Client: The target is an HPt domain-containing protein from Paracoccaceae, possibly just one domain of it: MKRKGNEALRPVVQLRTIEPVKVQEETIAALYAQLGPKAAERLLLNAVEELANTLVAMEAAVAGNDLPGLNAAIGSLVPLARKVGLGALEGVAHDLRTCMKRGDDIAAQAVLARILRLGDRSLSKISNIEDMRG

The starting binder is a nanobody: QVQLQESGGGLVQAGGSLRLSCAASGSGFRSIKTGWYRQAPGKLRELVAAISIFGRTEYADSVKGRFTISRDNAKNTVYLQMNSLKAEDTAVYYCNAFISARGRVNKYWGQGTQVTVSS

Predicted complex (target, then binder):
Amino acid sequence: MKRKGNEALRPVVQLRTIEPVKVQEETIAALYAQLGPKAAERLLLNAVEELANTLVAMEAAVAGNDLPGLNAAIGSLVPLARKVGLGALEGVAHDLRTCMKRGDDIAAQAVLARILRLGDRSLSKISNIEDMRG
Amino acid sequence: QVQLQESGGGLVQAGGSLRLSCAASGSGFRSIKTGWYRQAPGKLRELVAAISIFGRTEYADSVKGRFTISRDNAKNTVYLQMNSLKAEDTAVYYCNAFISARGRVNKYWGQGTQVTVSS
Repeated sequence: MKRKGNEALRPVVQLRTIEPVKVQEETIAALYAQLGPKAAERLLLNAVEELANTLVAMEAAVAGNDLPGLNAAIGSLVPLARKVGLGALEGVAHDLRTCMKRGDDIAAQAVLARILRLGDRSLSKISNIEDMRG
Repeated sequence: QVQLQESGGGLVQAGGSLRLSCAASGSGFRSIKTGWYRQAPGKLRELVAAISIFGRTEYADSVKGRFTISRDNAKNTVYLQMNSLKAEDTAVYYCNAFISARGRVNKYWGQGTQVTVSS
């Protein structure tokens, strides 16, 4: 399918993205290789649902000043992000936990806003993986 | 079971406007993500616009500033307002949605609606 040529196979580095989302291709490829297409798709659909529910819970916990609920949501988010190769989201979730331990409310609010934006875009990215299959 | 119904396509002159609708029917009306894709003859299907559960929008570069995606949760309907239409926007437009019901997400496609931009 490749238009052959010395027109270099060069990755397009997009630098305008403020909140880049990257699903690690190795993690996704390993899931498909290990589980087969149907089971991998089911796992990714489950991850989409779990991520959406977790982000909604985080938003609600913030709105209700529910610190235990927010902590629980972070605890759910980290392993989910790791499982499907969302390293940036995993990292920001750890940052939020750090800000909360330090009592740095201004930083915590900034990191939380970033988690919600990054998480929302991660939902889209995972959902779009299936477009390549069908 | 959820079904997606697209409407609003048609023939329009370049520079004109159309508004596409994607209505979801059925039980379990929580949309995780709804998007519009388009496919022109001989081309691959491409994402045009999407709106997330939180209302965040996403657009292909080729339509930014001209198209607007929005959602009416009371009607379970997602809209694509297409302004300043160009001949290159001619395609079949498909609605795609990830919808959660009873803790289970399924992916749905509409049947497509034709948009033709004449000059």

Where is the site?

Consultant: On target helices, across residues 42 to 59 and 116 to 131. Numbering is sequential along each chain, not by an antibody scheme. Every structure and binding outcome here is computed, not measured. The model cannot place the starting nanobody with confidence.

Client: What does R56S, in CDR2, do?

Consultant: The modelled interface improves greatly, and this becomes the reference. A pose emerges in which S56 rests on target D120, hydrogen bonding to it through both backbone and side chain. Arginine may be too long here, or repelled by target R121.

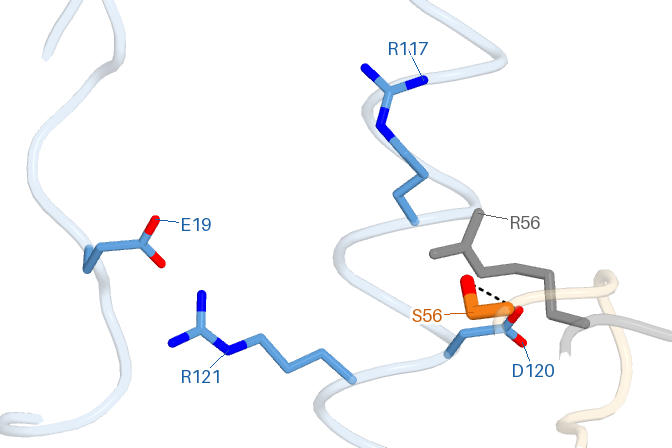
R56S near target R117, D120 and R121, with the old side chain gray, the new one orange and target residues blue. Throughout, dashed lines are the polar contacts of just the one model drawn; a bond that most other predictions lack is treated as absent in the text.

Client: And F54S, in the same loop?

Consultant: It is predicted to bind far worse. F54 lies against target L55, V56, L116 and D120, and its backbone bonds to D120. With serine there is no reliable pose, probably because it cannot cover that largely hydrophobic patch.

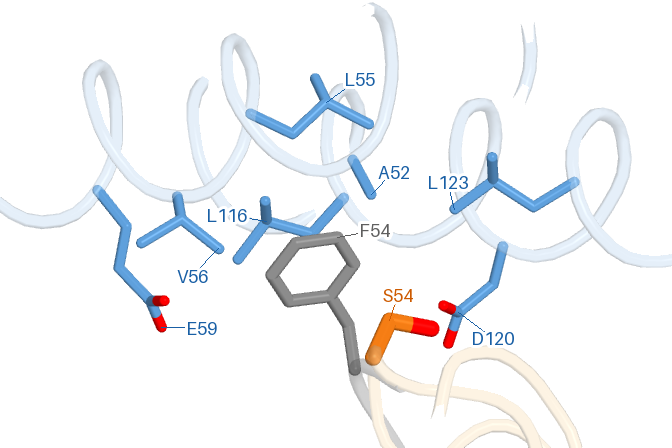
F54S overlaid on the reference pose, near target L55, V56, L116 and D120.

Client: What about I32S, in CDR1?

Consultant: Predicted affinity falls sharply. I32 only grazes target V48, A52 and L123, yet serine leaves the model unable to settle on a pose. The isoleucine may shield these nonpolar residues or support its own loop.

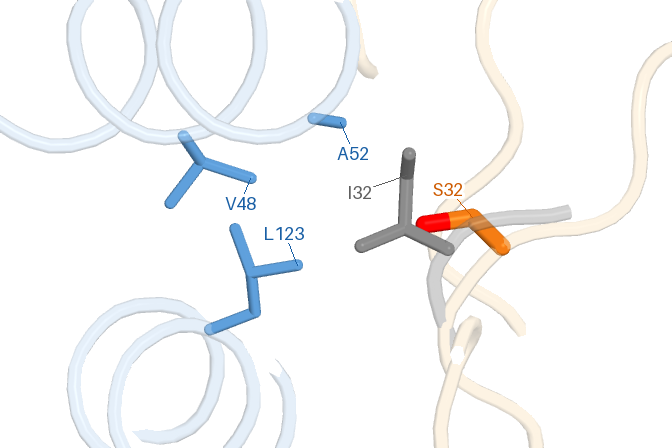
I32S overlaid on the reference pose, near target V48, A52 and L123.

Client: How does G103I, in CDR3, fare?

Consultant: By the model, it is far less likely to bind. G103 just brushes target E49, and with isoleucine the placement becomes uncertain. The loop may need glycine's flexibility or lack room for a branched side chain.

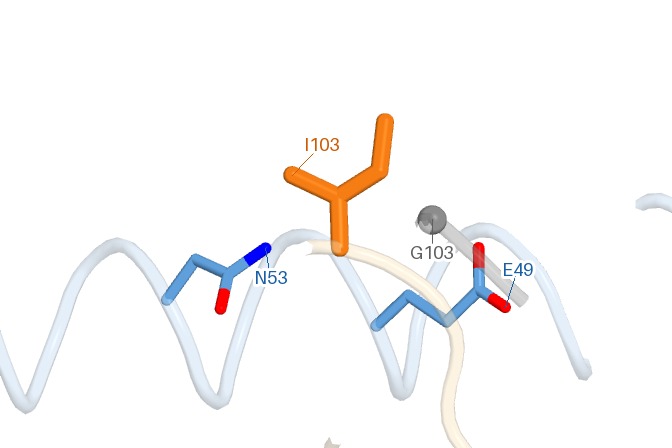
G103I near target E49 and N53.

Client: And I53H, in CDR2?

Consultant: The modelled interface deteriorates badly. I53 lightly touches target A52, V56, D120 and L123. Histidine packs only against V56, and binder K33 loses its hydrogen bond to target S124. A polar ring seems a poor fit for this mostly nonpolar spot.

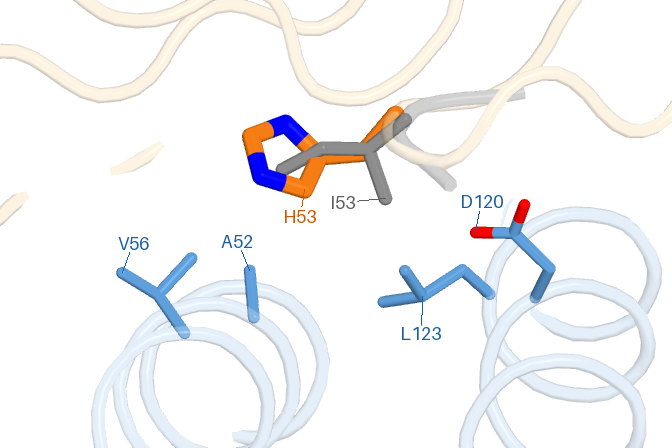
I53H near target A52, V56, D120 and L123.

Client: What happens with F54N?

Consultant: Predicted affinity drops steeply. The ring's packing on target L55, V56 and L116 goes, and no dependable pose remains. Asparagine is larger than serine but also polar, which suggests this position needs a hydrophobic side chain.

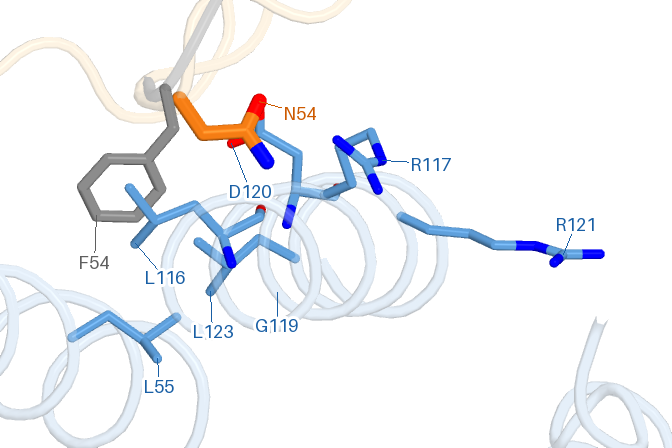
F54N overlaid on the reference pose, near target L55, L116 and D120.

Client: What about F98V, in CDR3?

Consultant: It is predicted to bind better and becomes the reference. Both side chains pack against target S127, so the differences lie elsewhere. Binder R30 now meets target V56, the G103 backbone bonds to target E49, and V105 reaches target L45, although binder E58 loses a hydrogen bond to target S124. The smaller residue may let CDR3 settle closer.

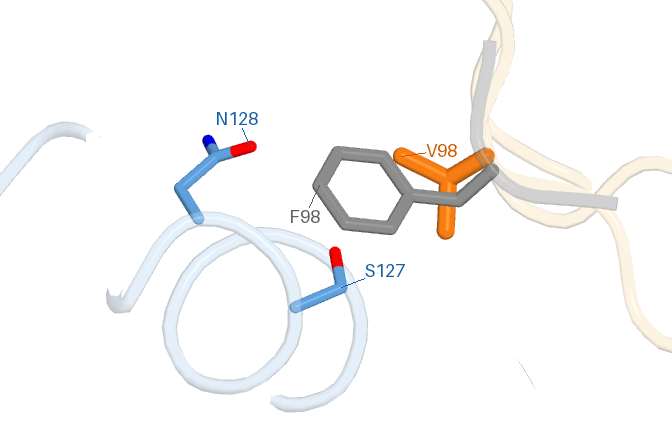
F98V near target S127 and N128.

Client: And F54L?

Consultant: The modelled interface improves, making this the reference. Leucine gives up the ring's contacts with target V56 and E59 but keeps L55, L116 and D120, including the backbone bond. The pose shifts: binder I32 trades target V48 for E49 and A52, and framework Y37 hydrogen bonds to target N128. Binder R30 leaves target V56, and K33 loses its bond to target S124. Hydrophobic character seems to matter here, while an aromatic ring is unnecessary.

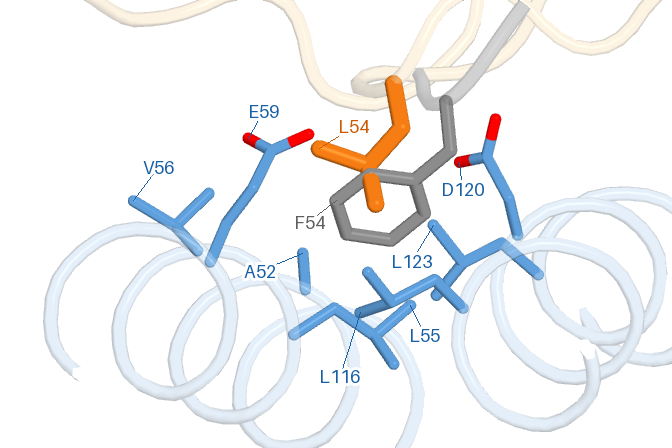
F54L near target L55, V56, E59, L116 and D120.

Client: What does K33V, in CDR1, do?

Consultant: Predicted affinity rises, and the swap joins the reference. Lysine packs against target S124 and hydrogen bonds to N128; valine forgoes that bond and packs against L123 and S124. Binder Y37, S52 and E58 gain packing on target N128, L123 and R121, respectively. Meanwhile binder I53 and L54 slip off target V56 and L55, and E58 loses a bond to target S124 that it had regained. A compact nonpolar residue probably suits L123 better than a long, charged one.

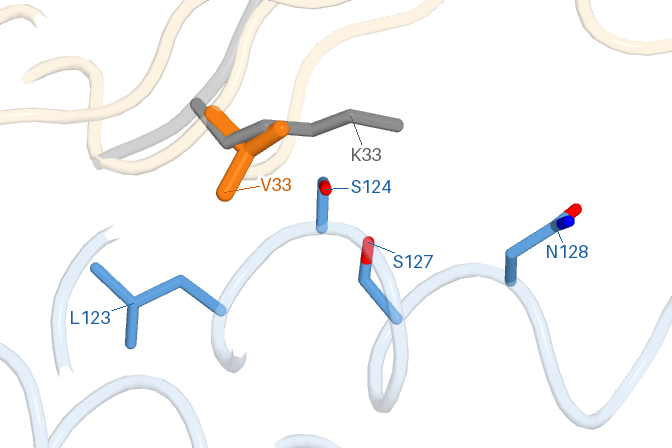
K33V near target L123, S124, S127 and N128.

Client: And S56A?

Consultant: Predicted affinity holds steady, so the reference keeps serine. Alanine loses the side-chain hydrogen bond to target D120 but retains the backbone bond and the packing on D120 and R121. The earlier gain therefore probably comes from removing arginine more than from adding a hydroxyl.

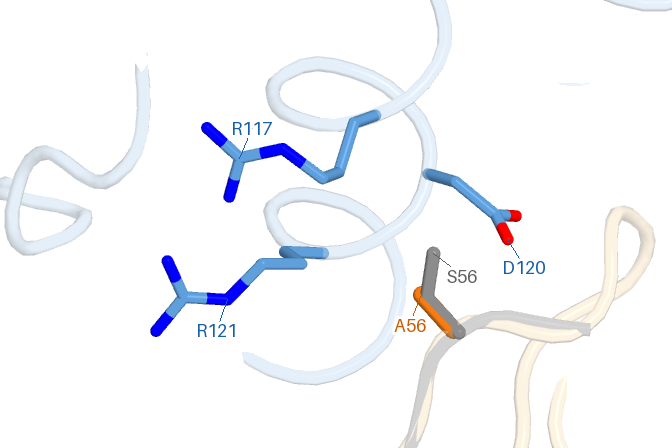
S56A near target R117, D120 and R121.

Client: How about S52R, in CDR2?

Consultant: It is predicted to bind worse. Serine hydrogen bonds to the backbone of target D120 and packs on D120 and L123. Arginine bonds to target S124 instead and brings its positive charge close to target R121, which loses its salt bridge with binder E58. Binder I53 and L54 recover some packing, but crowding and repulsion apparently outweigh that.

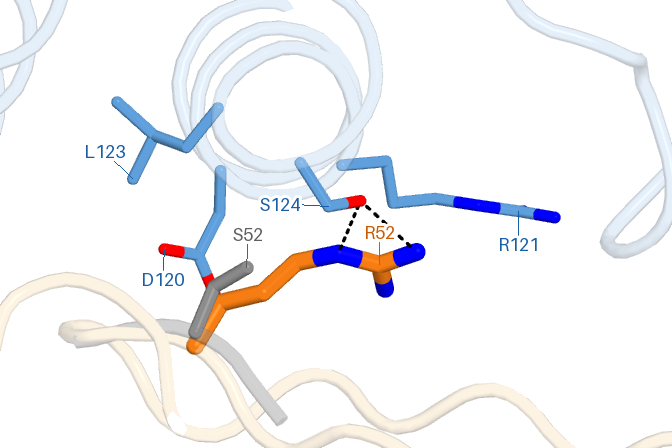
S52R near target D120, R121, L123 and S124.

Client: And V105H, in CDR3?

Consultant: The model rates it less likely to bind. Valine packs against target L45 and E49, with a backbone bond to R42. Histidine keeps the packing, adds N46 and hydrogen bonds to N46 and E49, but loses the R42 bond. The new polar contacts may not repay that loss and the cost of shedding water.

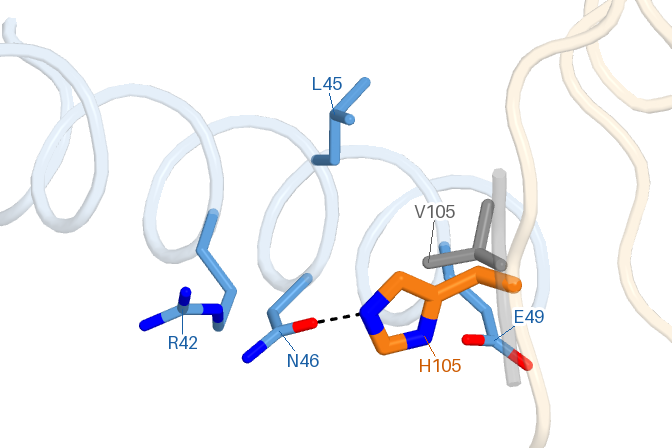
V105H near target R42, L45, N46 and E49.

Client: What does A50V, in CDR2, change?

Consultant: The modelled interface is about as good as before, and alanine stays. Valine turns a faint touch on target S124 into real packing, while binder Y37, S52 and E58 lose packing on target N128, L123 and R121. The changes may simply cancel.

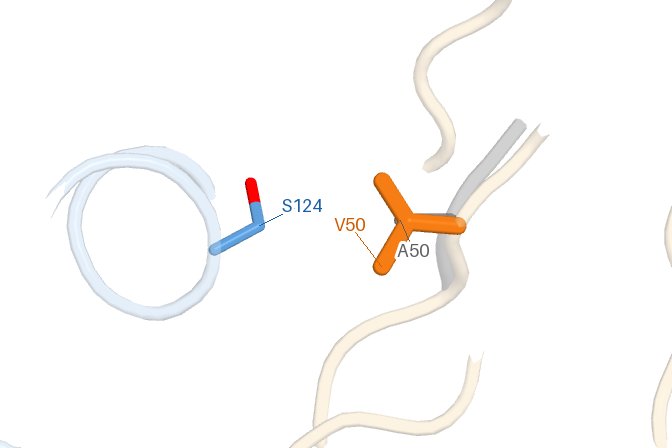
A50V near target S124.

Client: And R30I, in CDR1?

Consultant: It is predicted to bind about as well, so the reference stands. Arginine hydrogen bonds to target N53, whereas isoleucine has no lasting contact. Elsewhere, binder K107 gains a salt bridge with target E130. The N53 bond looks dispensable.

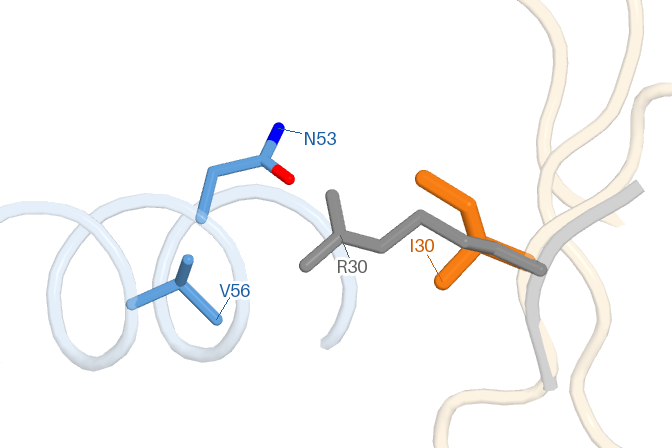
R30I near target N53 and V56.

Client: What about G55D, in CDR2?

Consultant: Predicted affinity is essentially unchanged, and glycine remains. Either residue bonds to target D120 through its backbone. The added carboxylate presumably points away from D120, which would explain why the like charge is tolerated.

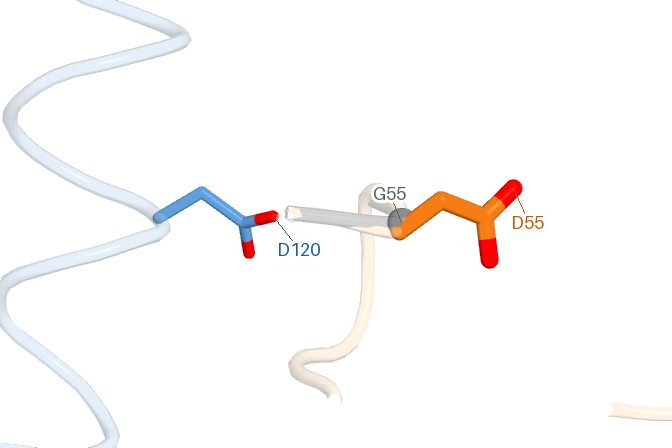
G55D near target D120.

Client: And N106P, in CDR3?

Consultant: The modelled interface deteriorates severely. Asparagine hydrogen bonds to target R42, and with proline the model finds no convincing pose. Proline lacks that polar side chain and also constrains the backbone, so it may disturb neighbouring binder V105 too.

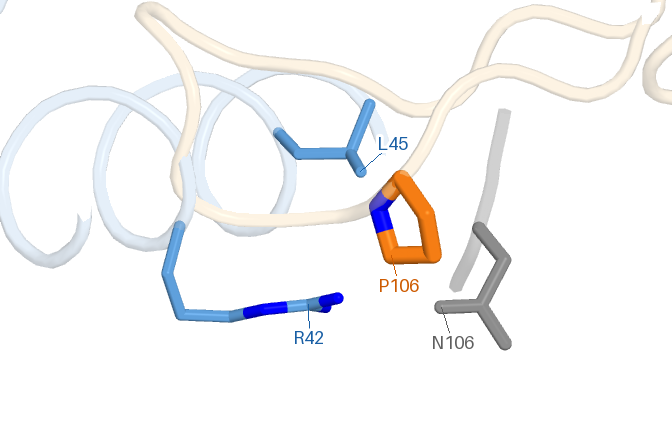
N106P overlaid on the reference pose, near target R42 and L45.

Client: How does E58D, in CDR2, fare?

Consultant: By the model, it is about as likely to bind, so glutamate stays. The shorter aspartate loses packing against target R121 but preserves the salt bridge. Charge seems to count for more than length here.

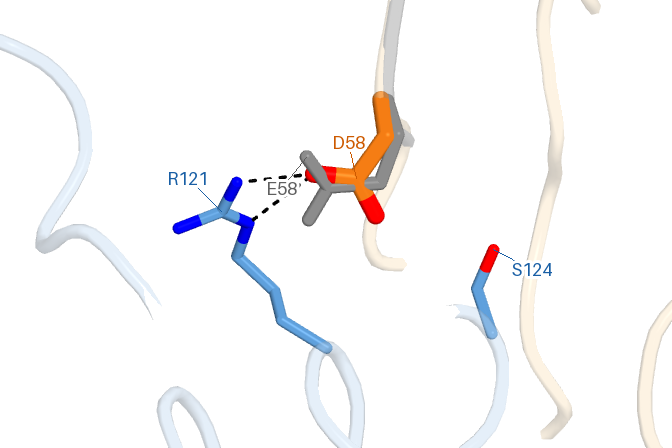
E58D near target R121 and S124.

Client: And R30E?

Consultant: Predicted affinity falls a long way. The bond to target N53 goes, glutamate finds no stable partner, and binder L54 trades target L116 for L55. Isoleucine loses the same bond harmlessly, so that loss does not explain the result. The negative charge may be unwelcome near a helix carrying target E49 and E59, though no contact shows this directly.

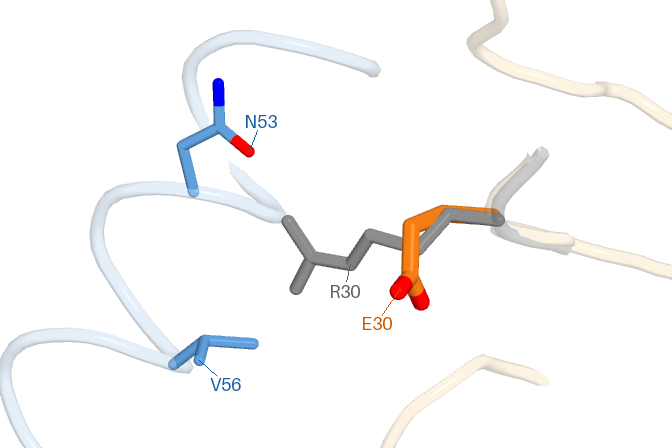
R30E near target N53 and V56.

Client: Which design comes out best overall?

Consultant: The one carrying R56S+F98V+F54L+K33V. It has a confidently modelled interface and is predicted to bind far better than the start.

Its sequence is: QVQLQESGGGLVQAGGSLRLSCAASGSGFRSIVTGWYRQAPGKLRELVAAISILGSTEYADSVKGRFTISRDNAKNTVYLQMNSLKAEDTAVYYCNAVISARGRVNKYWGQGTQVTVSS

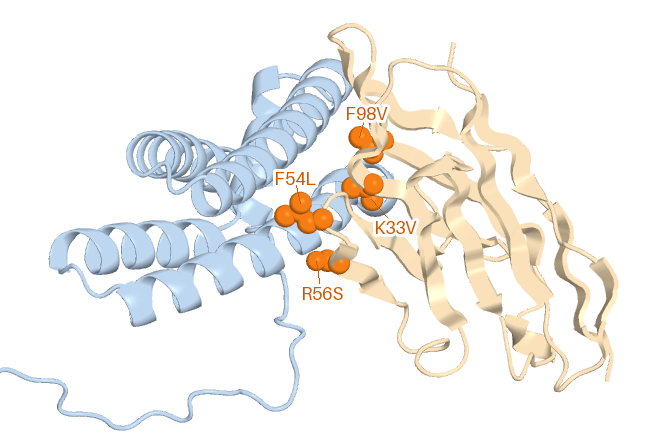
The final complex, with the target pale blue, the binder pale orange and side chains that differ from the start as orange spheres.

Client: So what does this target want from a binder?

Consultant: The predictions favor a CDR2 wrapped around target D120, with backbone hydrogen bonds from binder residues 53 to 56. They favor small residues at binder 52 and 56, and either acidic residue at 58 to pair with target R121.

Around that polar anchor, they favor aliphatic side chains on the binder: I32 and V33 against target L123, I53 against target A52, and L54 against target L116. In CDR3, they favor V98 and V105, both on target L45 in the final model, and glycine at 103. Target R42 takes hydrogen bonds from binder N106 and the V105 backbone. Binder S100 bonds to target E49 and Y37 to target N128, though no trial tests either.

The modelled interface tolerates valine at binder 50, aspartate at 55 and isoleucine at 30. The predictions argue against the polar replacements tried at binder 32, 53, 54 and 105, arginine at 52 or 56, isoleucine at 103, proline at 106 and glutamate at 30.